# Substitutions in a minibinder designed against a Bacillales glutathione peroxidase

The target was a glutathione peroxidase from Bacillales, a member of an enzyme family that reduces peroxides.

Target sequence: MKHTFYDLSAQDADGDHFQMNELEGKVVLIVNTASECGFNSQLNELEKLYKKYNDIGLEILAFPSNNFMNQEPCSATEARDAYSSQHGVSYKVMEKTDVKGEHIHPLFKYLTEGKSGLITNSIKWNFTKFLVTREGKVVKRYPPQKSPLDIEEDVKKYLAG

Starting binder, 82 residues: EEEYEELKKLEKELEELAERLTKLVEKLIEKSGINLPPEAGVDFFYDEKDGIWKFVVFVQFSNGVEGHIEIPVTEEVVKLLQ

A model of the two together, with the target as the first chain:
């Protein structure tokens, strides 16, 4: 069964086209991020997961977003550079992205409209997280306060399956 | 299909309650006399560890003060939001 997740695309921080089907076979964690949010230590926690599991199939996509309290005011490349220098981030930082409202990016519209089979809501704060299986099925949404390190058991489960 | 429709109905009910809670929080902050414009967000999630649905309320003020609180979705909370 082909999932519509792989039909979606976005730009990376440099503005280059990135098609989600490049992620076939990978477990993917998608997160809307902000450098100036109080949850910004989660950028480091995501890096710990990435380093531990990337070699066996975990990918992490961080989408900088300025939709909440203007906590990501800089460009996507400036955000990526800050994430790297301040939080040690080596996972993929994507384009600066609208995650709610009239101009919501198609990927986040897909993740939040319930077609995934999850009980879901519009994005309400920075650091909302979505877990996607190796087959492109969105299986979990985690609220902003959920530590990435507390997601590890789910990540292991879907990497094994 | 009937199970899917029941889940969509629950989703809509939770969204409506979360929106009412958002407005209540914003109203309470306005009435507090704080001169810092806040933003509030309310999400909902199922807490597998505690086995219950919860709201989570986020608030941030323009001076950077912020916080969040989890509120179990109990009958008493639902009544307060109606």
């Amino acid at each position: 069964m082909k999932h519509t997740f792989y039909d979606l695309s976005a730009q990376d921080a440099d503005g280059d086209h990135f098609q989600m089907n490049e992620l076939e076979g990978k477990v993917v964690l998608i997160v809307n991020t902000a450098s100036e949010c109080g949850f910004n230590s989660q950028l480091n926690e995501l890096e710990k997961l990435y380093k531990k599991y990337n070699d066996i199939g975990l990918e992490i996509l961080a989408f900088p977003s300025n939709n909440f309290m203007n906590q990501e005011p800089c460009s996507a490349t400036e955000a990526r550079d800050a994430y790297s220098s301040q939080h040690g981030v080596s996972y993929k930082v994507m384009e600066k992205t609208d995650v709610k409202g009239e101009h919501i990016h198609p990927l986040f519209k897909y993740l939040t409209e319930g077609k995934s089979g999850l009980i879901t809501n519009s994005i309400k704060w920075n650091f909302t997280k979505f877990l996607v299986t190796r087959e492109g099925k969105v299986v979990k949404r985690y609220p902003p306060q959920k530590s990435p390190l507390d997601i590890e058991e789910d990540v292991k489960k879907y990497l094994a399956g | 299909e009937e199970e899917y429709e029941e889940l969509k109905k629950l989703e809509k009910e939770l969204e409506e309650l979360a929106e009412r809670l958002t407005k209540l929080v914003e109203k309470l902050i306005e009435k507090s006399g704080i001169n810092l414009p806040p933003e509030a967000g309310v999400d909902f999630f199922y807490d597998e560890k505690d086995g219950i649905w919860k709201f989570v309320v986020f608030v941030q003020f323009s001076n950077g003060v912020e916080g969040h609180i989890e509120i179990p979705v109990t009958e008493e909370v639902v009544k307060l939001l109606q």

The target site consisted mostly of loops. It included Glu36 to Phe39, Asn67 to Met69, Gln71, the stretch from Ile119 to Trp125, and Pro143 to Gln145, together with the strand residues Lys140 and Arg141. The binder faced it with its first helix and three strands.

All structures and binding effects described here were computed, and none was measured. Substitutions refer to binder positions. Each variant was built on and compared with the baseline, the best design up to that point.

## 1. E19W/F58T

E19W/F58T was strongly disfavored by the calculation. In the baseline, binder Phe58 on the second strand lay against target Phe39, Trp125, Pro144 and Gln145, while Glu19 in the first helix had no persistent contact with the target. The variant could not be placed reliably. Threonine is too small to cover the largely nonpolar patch under the ring, which is a plausible cause, although the bulky tryptophan may also have contributed. The baseline was kept.

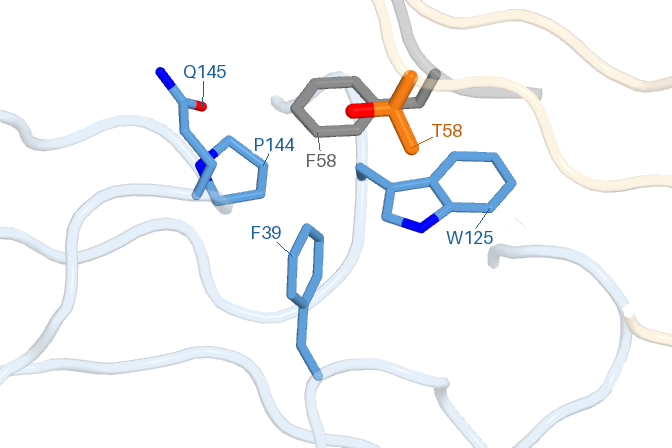
F58T beside target Phe39, Trp125, Pro144 and Gln145, with the old side chain in gray, the new one in orange and target residues in blue. These views use one predicted model apiece and draw its polar contacts as dashes; the text goes by what most predictions agree on, which may be fewer bonds.

## 2. E11N

With E11N, predicted affinity increased. Binder Glu11, in the first helix, had rested against target Ile119 and hydrogen-bonded to the backbone of Thr120. Asn11 did the same, so the contacts alone did not explain the gain. A shorter, neutral amide may form that bond at a lower cost in lost flexibility and displaced water. E11N was carried forward.

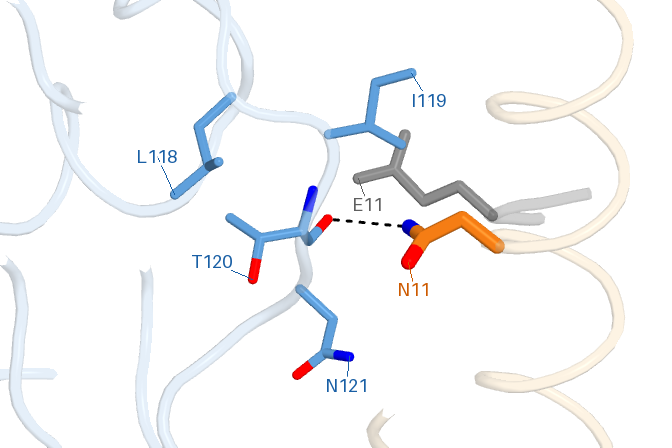
E11N with target Leu118, Ile119, Thr120 and Asn121.

## 3. D43Q/F45L

Predicted binding was sharply reduced by D43Q/F45L. Both positions lay on the binder's first strand, where Asp43 had contacted target Lys124 and formed a salt bridge with Arg141, and Phe45 had covered target Pro143. No dependable arrangement of the complex emerged. Glutamine lacks the charge to pair with arginine, and leucine lacks the flat face that stacks well on proline, so either loss could have mattered. Neither substitution was kept.

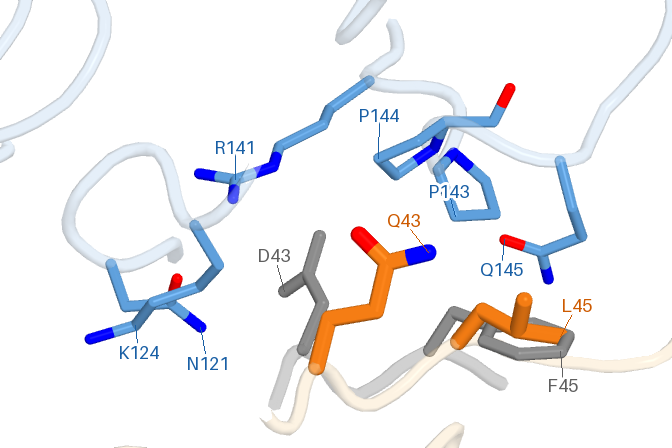
D43Q/F45L laid onto the earlier design's pose, with target Lys124, Arg141, Pro143 and their neighbors.

## 4. E39A/F44H

The E39A/F44H variant was far inferior by the score. On the binder's first strand, Glu39 had lain along target Phe68, Met69 and Trp125 and hydrogen-bonded to the Met69 backbone, while Phe44 had touched target Asn121. The variant's binding mode was uncertain. Alanine would give up both the reach and the polar tip of glutamate, and histidine would make the ring at position 44 more polar. This pair alone could not separate those effects, and the baseline stood.

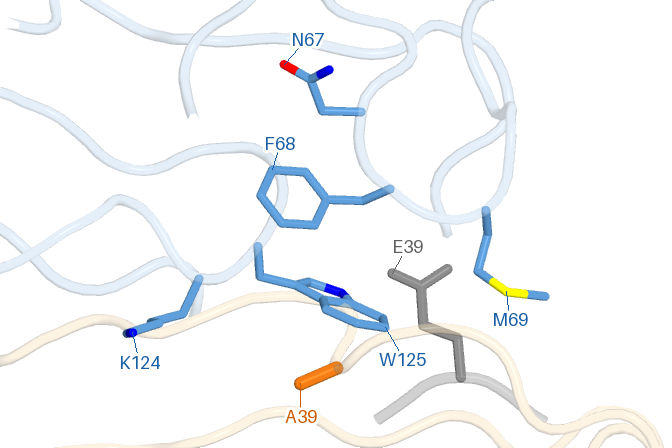
E39A laid onto the earlier design's pose, near target Phe68, Met69 and Trp125.

## 5. F45Q/F58L

F45Q/F58L was predicted to be severely damaging. It removed the binder ring over target Pro143 and the one set against target Phe39, Trp125, Pro144 and Gln145, and the model found no convincing placement. Leucine preserved nonpolar character at position 58 but not the breadth of phenylalanine. Together with variants 1 and 3, this suggested that the surface suits aromatic side chains, though neither ring had been replaced alone. The variant was discarded.

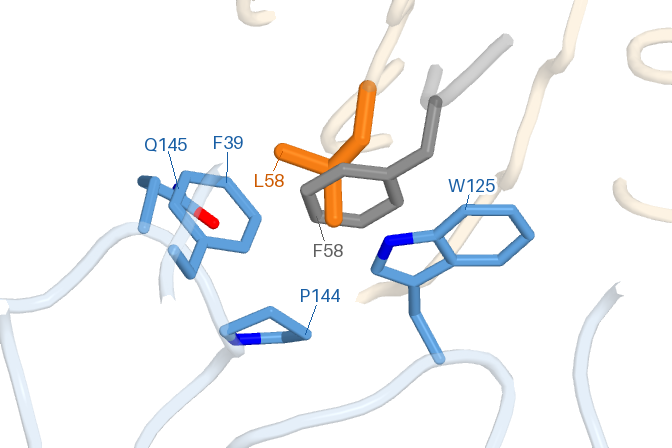
F58L with target Phe39, Trp125, Pro144 and Gln145.

## 6. P38F/E66S

The calculation favored P38F/E66S. Binder Pro38, on the first strand, had made no lasting contact, and its replacement Phe38 only grazed target Met69. On the third strand, binder Glu66 had hydrogen-bonded to the backbone of target Gly38, which Ser66 merely brushed. Binder Gln60 also lost its contact with target Met69.

These changes offered no clear explanation for the gain. Replacing proline may have eased the strand's geometry, or removing a carboxylate near target Glu36 may have helped. Both substitutions entered the baseline, with neither credited separately.

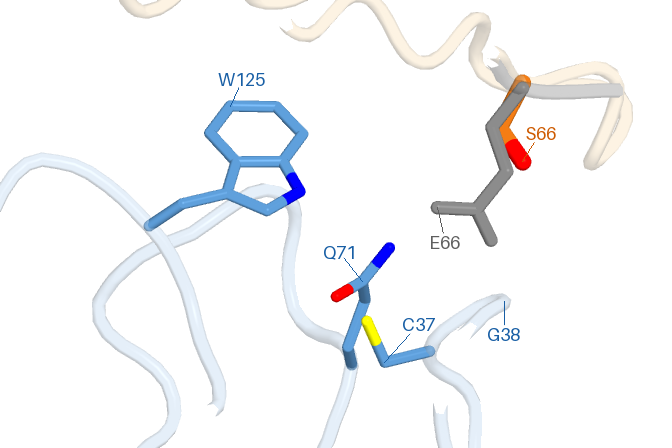
E66S with target Cys37, Gly38, Gln71 and Trp125.

## 7. D43Y/V59F

Predicted affinity decreased steeply with D43Y/V59F. Binder Asp43 had sat against target Lys124 and paired with Arg141, whereas Val59 on the second strand had only skimmed target Trp125. The variant yielded no trustworthy complex. Tyrosine would put a large neutral ring where a small acid had met basic side chains, and phenylalanine at position 59 might crowd the binder's own fold. The baseline was retained.

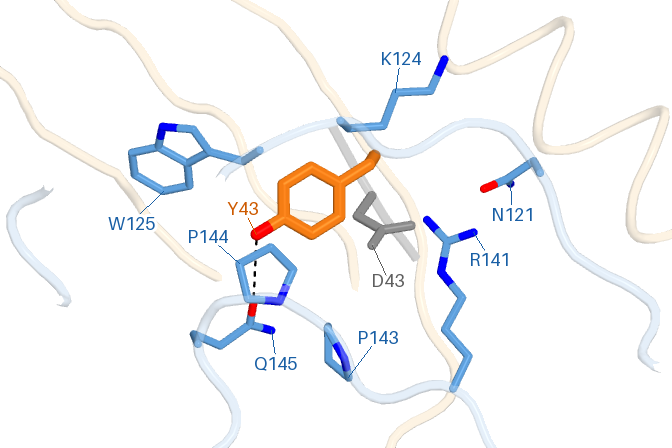
D43Y among target residues including Lys124, Trp125 and Arg141.

## 8. P37R/E48R

For P37R/E48R, predicted binding was greatly reduced. Both positions were in binder loops: Pro37 had been in marginal contact with target Met69, and Glu48 had formed a salt bridge with target Lys140. The variant's position on the target was unresolved. Arginine at position 48 would turn an attraction into a repulsion, and losing proline might also loosen the other loop. The pair was not adopted.

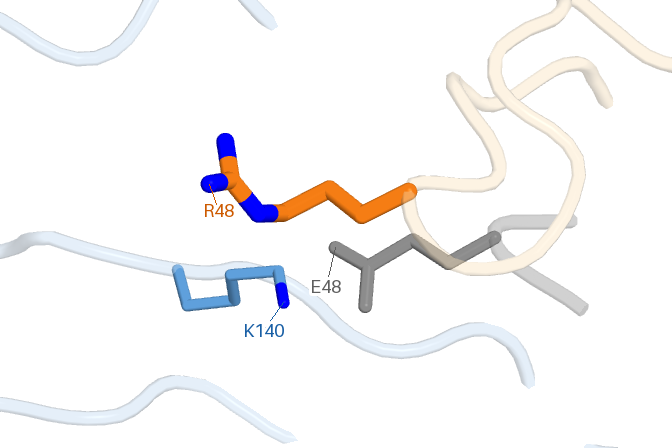
E48R with target Lys140.

## 9. N11L/E70D

N11L/E70D proved markedly inferior by the score. Binder Asn11 had by now been touching both target Ile119 and Thr120, with a hydrogen bond to the Thr120 backbone. Leu11 kept only the Ile119 contact. On the third strand, binder Asp70 preserved the hydrogen bond that Glu70 had made with target Gln145.

The visible loss was thus at position 11, where a hydrocarbon side chain could not satisfy the target's backbone. A cost from shortening the acid at position 70 could not be excluded. Asn11 and Glu70 remained.

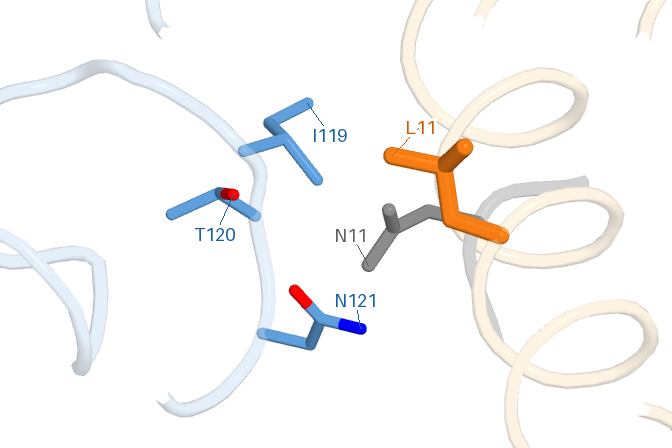
N11L with target Ile119, Thr120 and Asn121.

## 10. N11Y/V73T

The calculation heavily disfavored N11Y/V73T. Binder Asn11 had fitted against target Ile119 and Thr120, while Val73 lay in a binder loop without sustained target contact. No reliable model of the complex resulted. Tyrosine can form hydrogen bonds, but its hydroxyl sits beyond a rigid ring and probably could not stand in for the compact amide. The more polar threonine might also have disturbed the binder. Both were dropped.

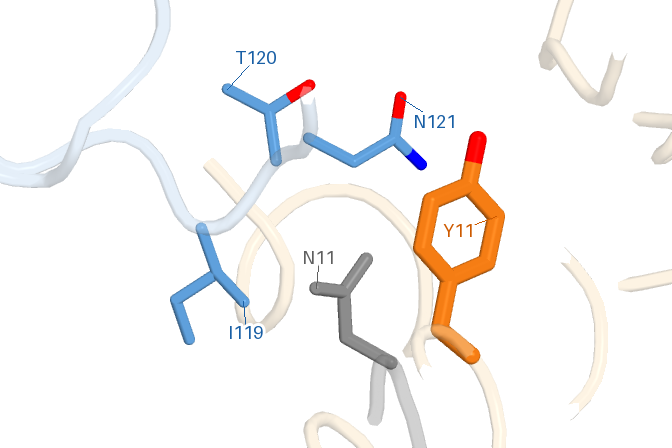
N11Y laid onto the earlier design's pose, with target Ile119, Thr120 and Asn121.

## 11. F44H

F44H alone left predicted binding essentially unchanged. Binder Phe44 had leaned on target Asn121, and His44 hydrogen-bonded to it instead, apparently an even exchange beside this polar residue. The result pointed to E39A as the likelier source of the loss in variant 4, although the baseline had changed in between. With no gain, Phe44 was kept.

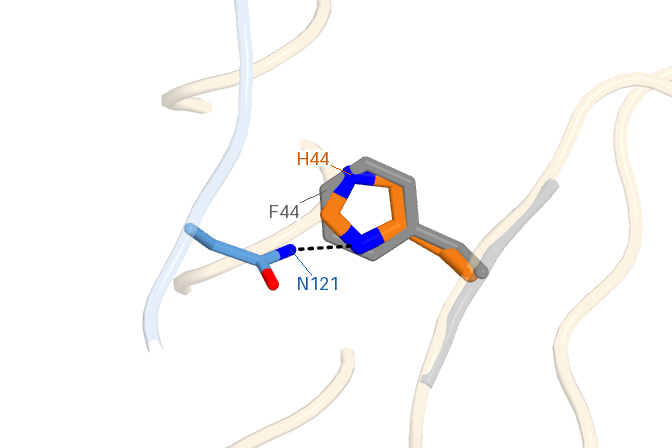
F44H with target Asn121.

## 12. E2L/K31E

E2L/K31E was predicted to be advantageous. Position 2 lay in the binder's N-terminal loop and position 31 in its first helix, and neither engaged the target consistently before or after substitution. Contacts therefore did not account for the improvement, which may have reflected an indirect effect on the fold or on charge distribution. Both substitutions were carried forward.

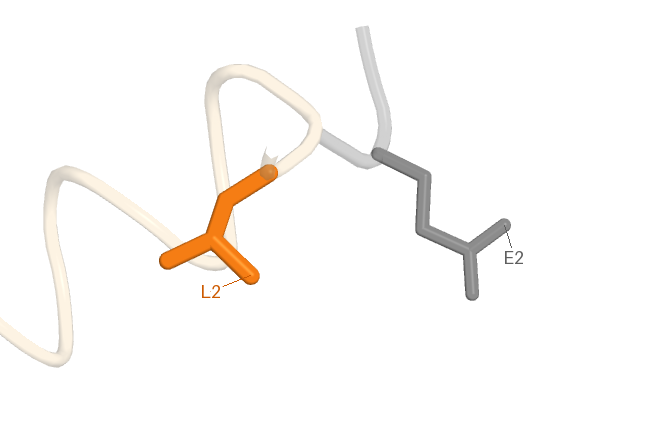
E2L with the old binder laid onto the new pose, where no target residue is close enough to be drawn.

## 13. E39M/F44H

E39M/F44H was predicted to be tolerated, with little difference from the baseline. Binder Met39 lay along target Phe68, Met69 and Trp125 as Glu39 had, but without the hydrogen bond to the Met69 backbone. His44 again replaced packing with a hydrogen bond to target Asn121. Elsewhere, binder Gln60 regained contact with target Met69, and Asn11 no longer packed against Thr120.

Since F44H accompanied both methionine here and alanine in variant 4, the contrast suggested that position 39 needed length more than charge. The baseline was not replaced.

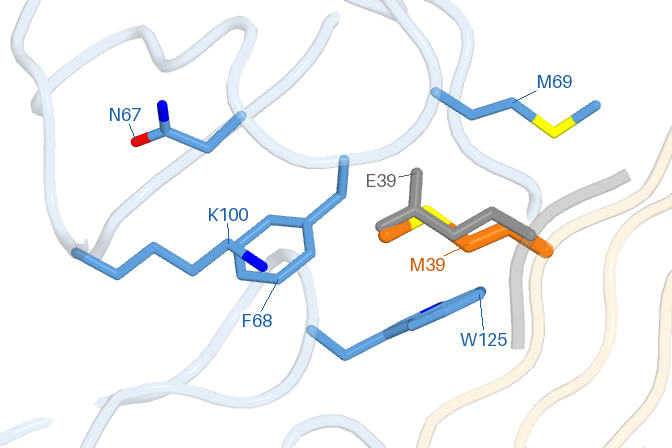
E39M near target Phe68, Met69 and Trp125.

## 14. F38I/D43E

A large decrease in predicted affinity followed F38I/D43E. Binder Ile38, like Phe38, only grazed target Met69. Glu43 kept the Lys124 contact and Arg141 salt bridge of Asp43, and added contact with target Pro144 and hydrogen bonds to Thr128 and the Lys124 backbone.

The binder's first helix, however, changed its contacts. Tyr4 left target Ile119, Asn11 stopped packing against Thr120, and Glu15 lost a salt bridge with target Lys124, while binder Leu10 and Trp53 came against Ile119. The longer acid may have shifted the binder at the helix's expense, although F38I could have shared responsibility. The variant was set aside.

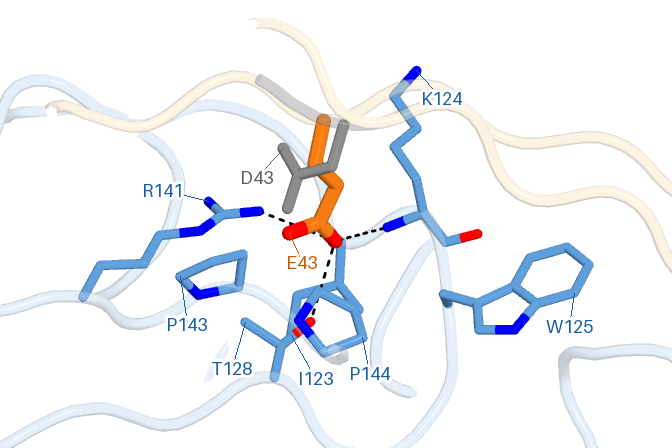
D43E among target residues including Lys124, Thr128, Arg141 and Pro144.

## 15. V42E

V42E was predicted to be highly damaging. Binder Val42, on the first strand, had made only slight contact with target Lys124, and the variant had no well-defined placement. So small a contact hardly explained the loss. Valine suits strands and may have supported the binder's fold, which a charged replacement could upset even with a lysine nearby. Val42 was retained.

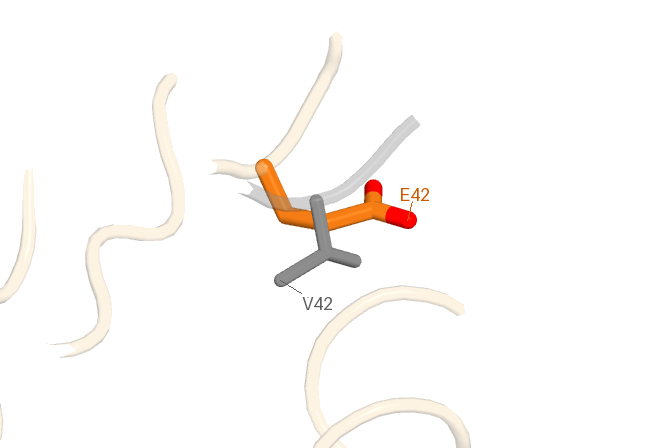
V42E, with no target residue close enough to be drawn.

## Final design and target preferences

The best design was variant 12, which carried E2L/E11N/K31E/P38F/E66S. It was far superior to the starting binder by the score, and its interface was predicted with confidence.

Final sequence: ELEYEELKKLNKELEELAERLTKLVEKLIEESGINLPFEAGVDFFYDEKDGIWKFVVFVQFSNGVSGHIEIPVTEEVVKLLQ

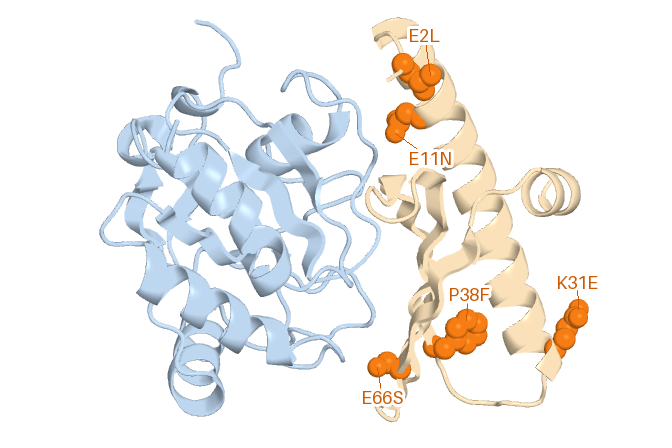
The whole final complex, with the target in pale blue, the binder in pale orange and side chains that differ from the start as orange spheres.

The predictions favored a compact polar side chain at binder position 11, where asparagine bonded to the target Thr120 backbone and gave the only gain traceable to a single substitution. Around it, binder Tyr4, Leu7 and Lys8 covered target Ile119, and Glu15 paired with target Lys124. On the strands, the calculations favored keeping aromatic rings at position 58, against target Phe39 and Trp125, and at position 45, over target Pro143. Position 39 appeared to need a long side chain, glutamate or methionine, while position 44 accepted phenylalanine or histidine. Binder Asp43 and Glu48 supplied acids for target Arg141 and Lys140. Binder Gln60 bonded to target Glu36 and Gln71, and Val56, His68 and Glu70 surrounded target Gln145.

The predictions argued against shrinking positions 39, 45 or 58, placing leucine or tyrosine at 11, neutralizing or lengthening Asp43, reversing the charge at 48, and putting an acid at 42. Only the last of these was tested alone, so the others remained inferences from paired substitutions.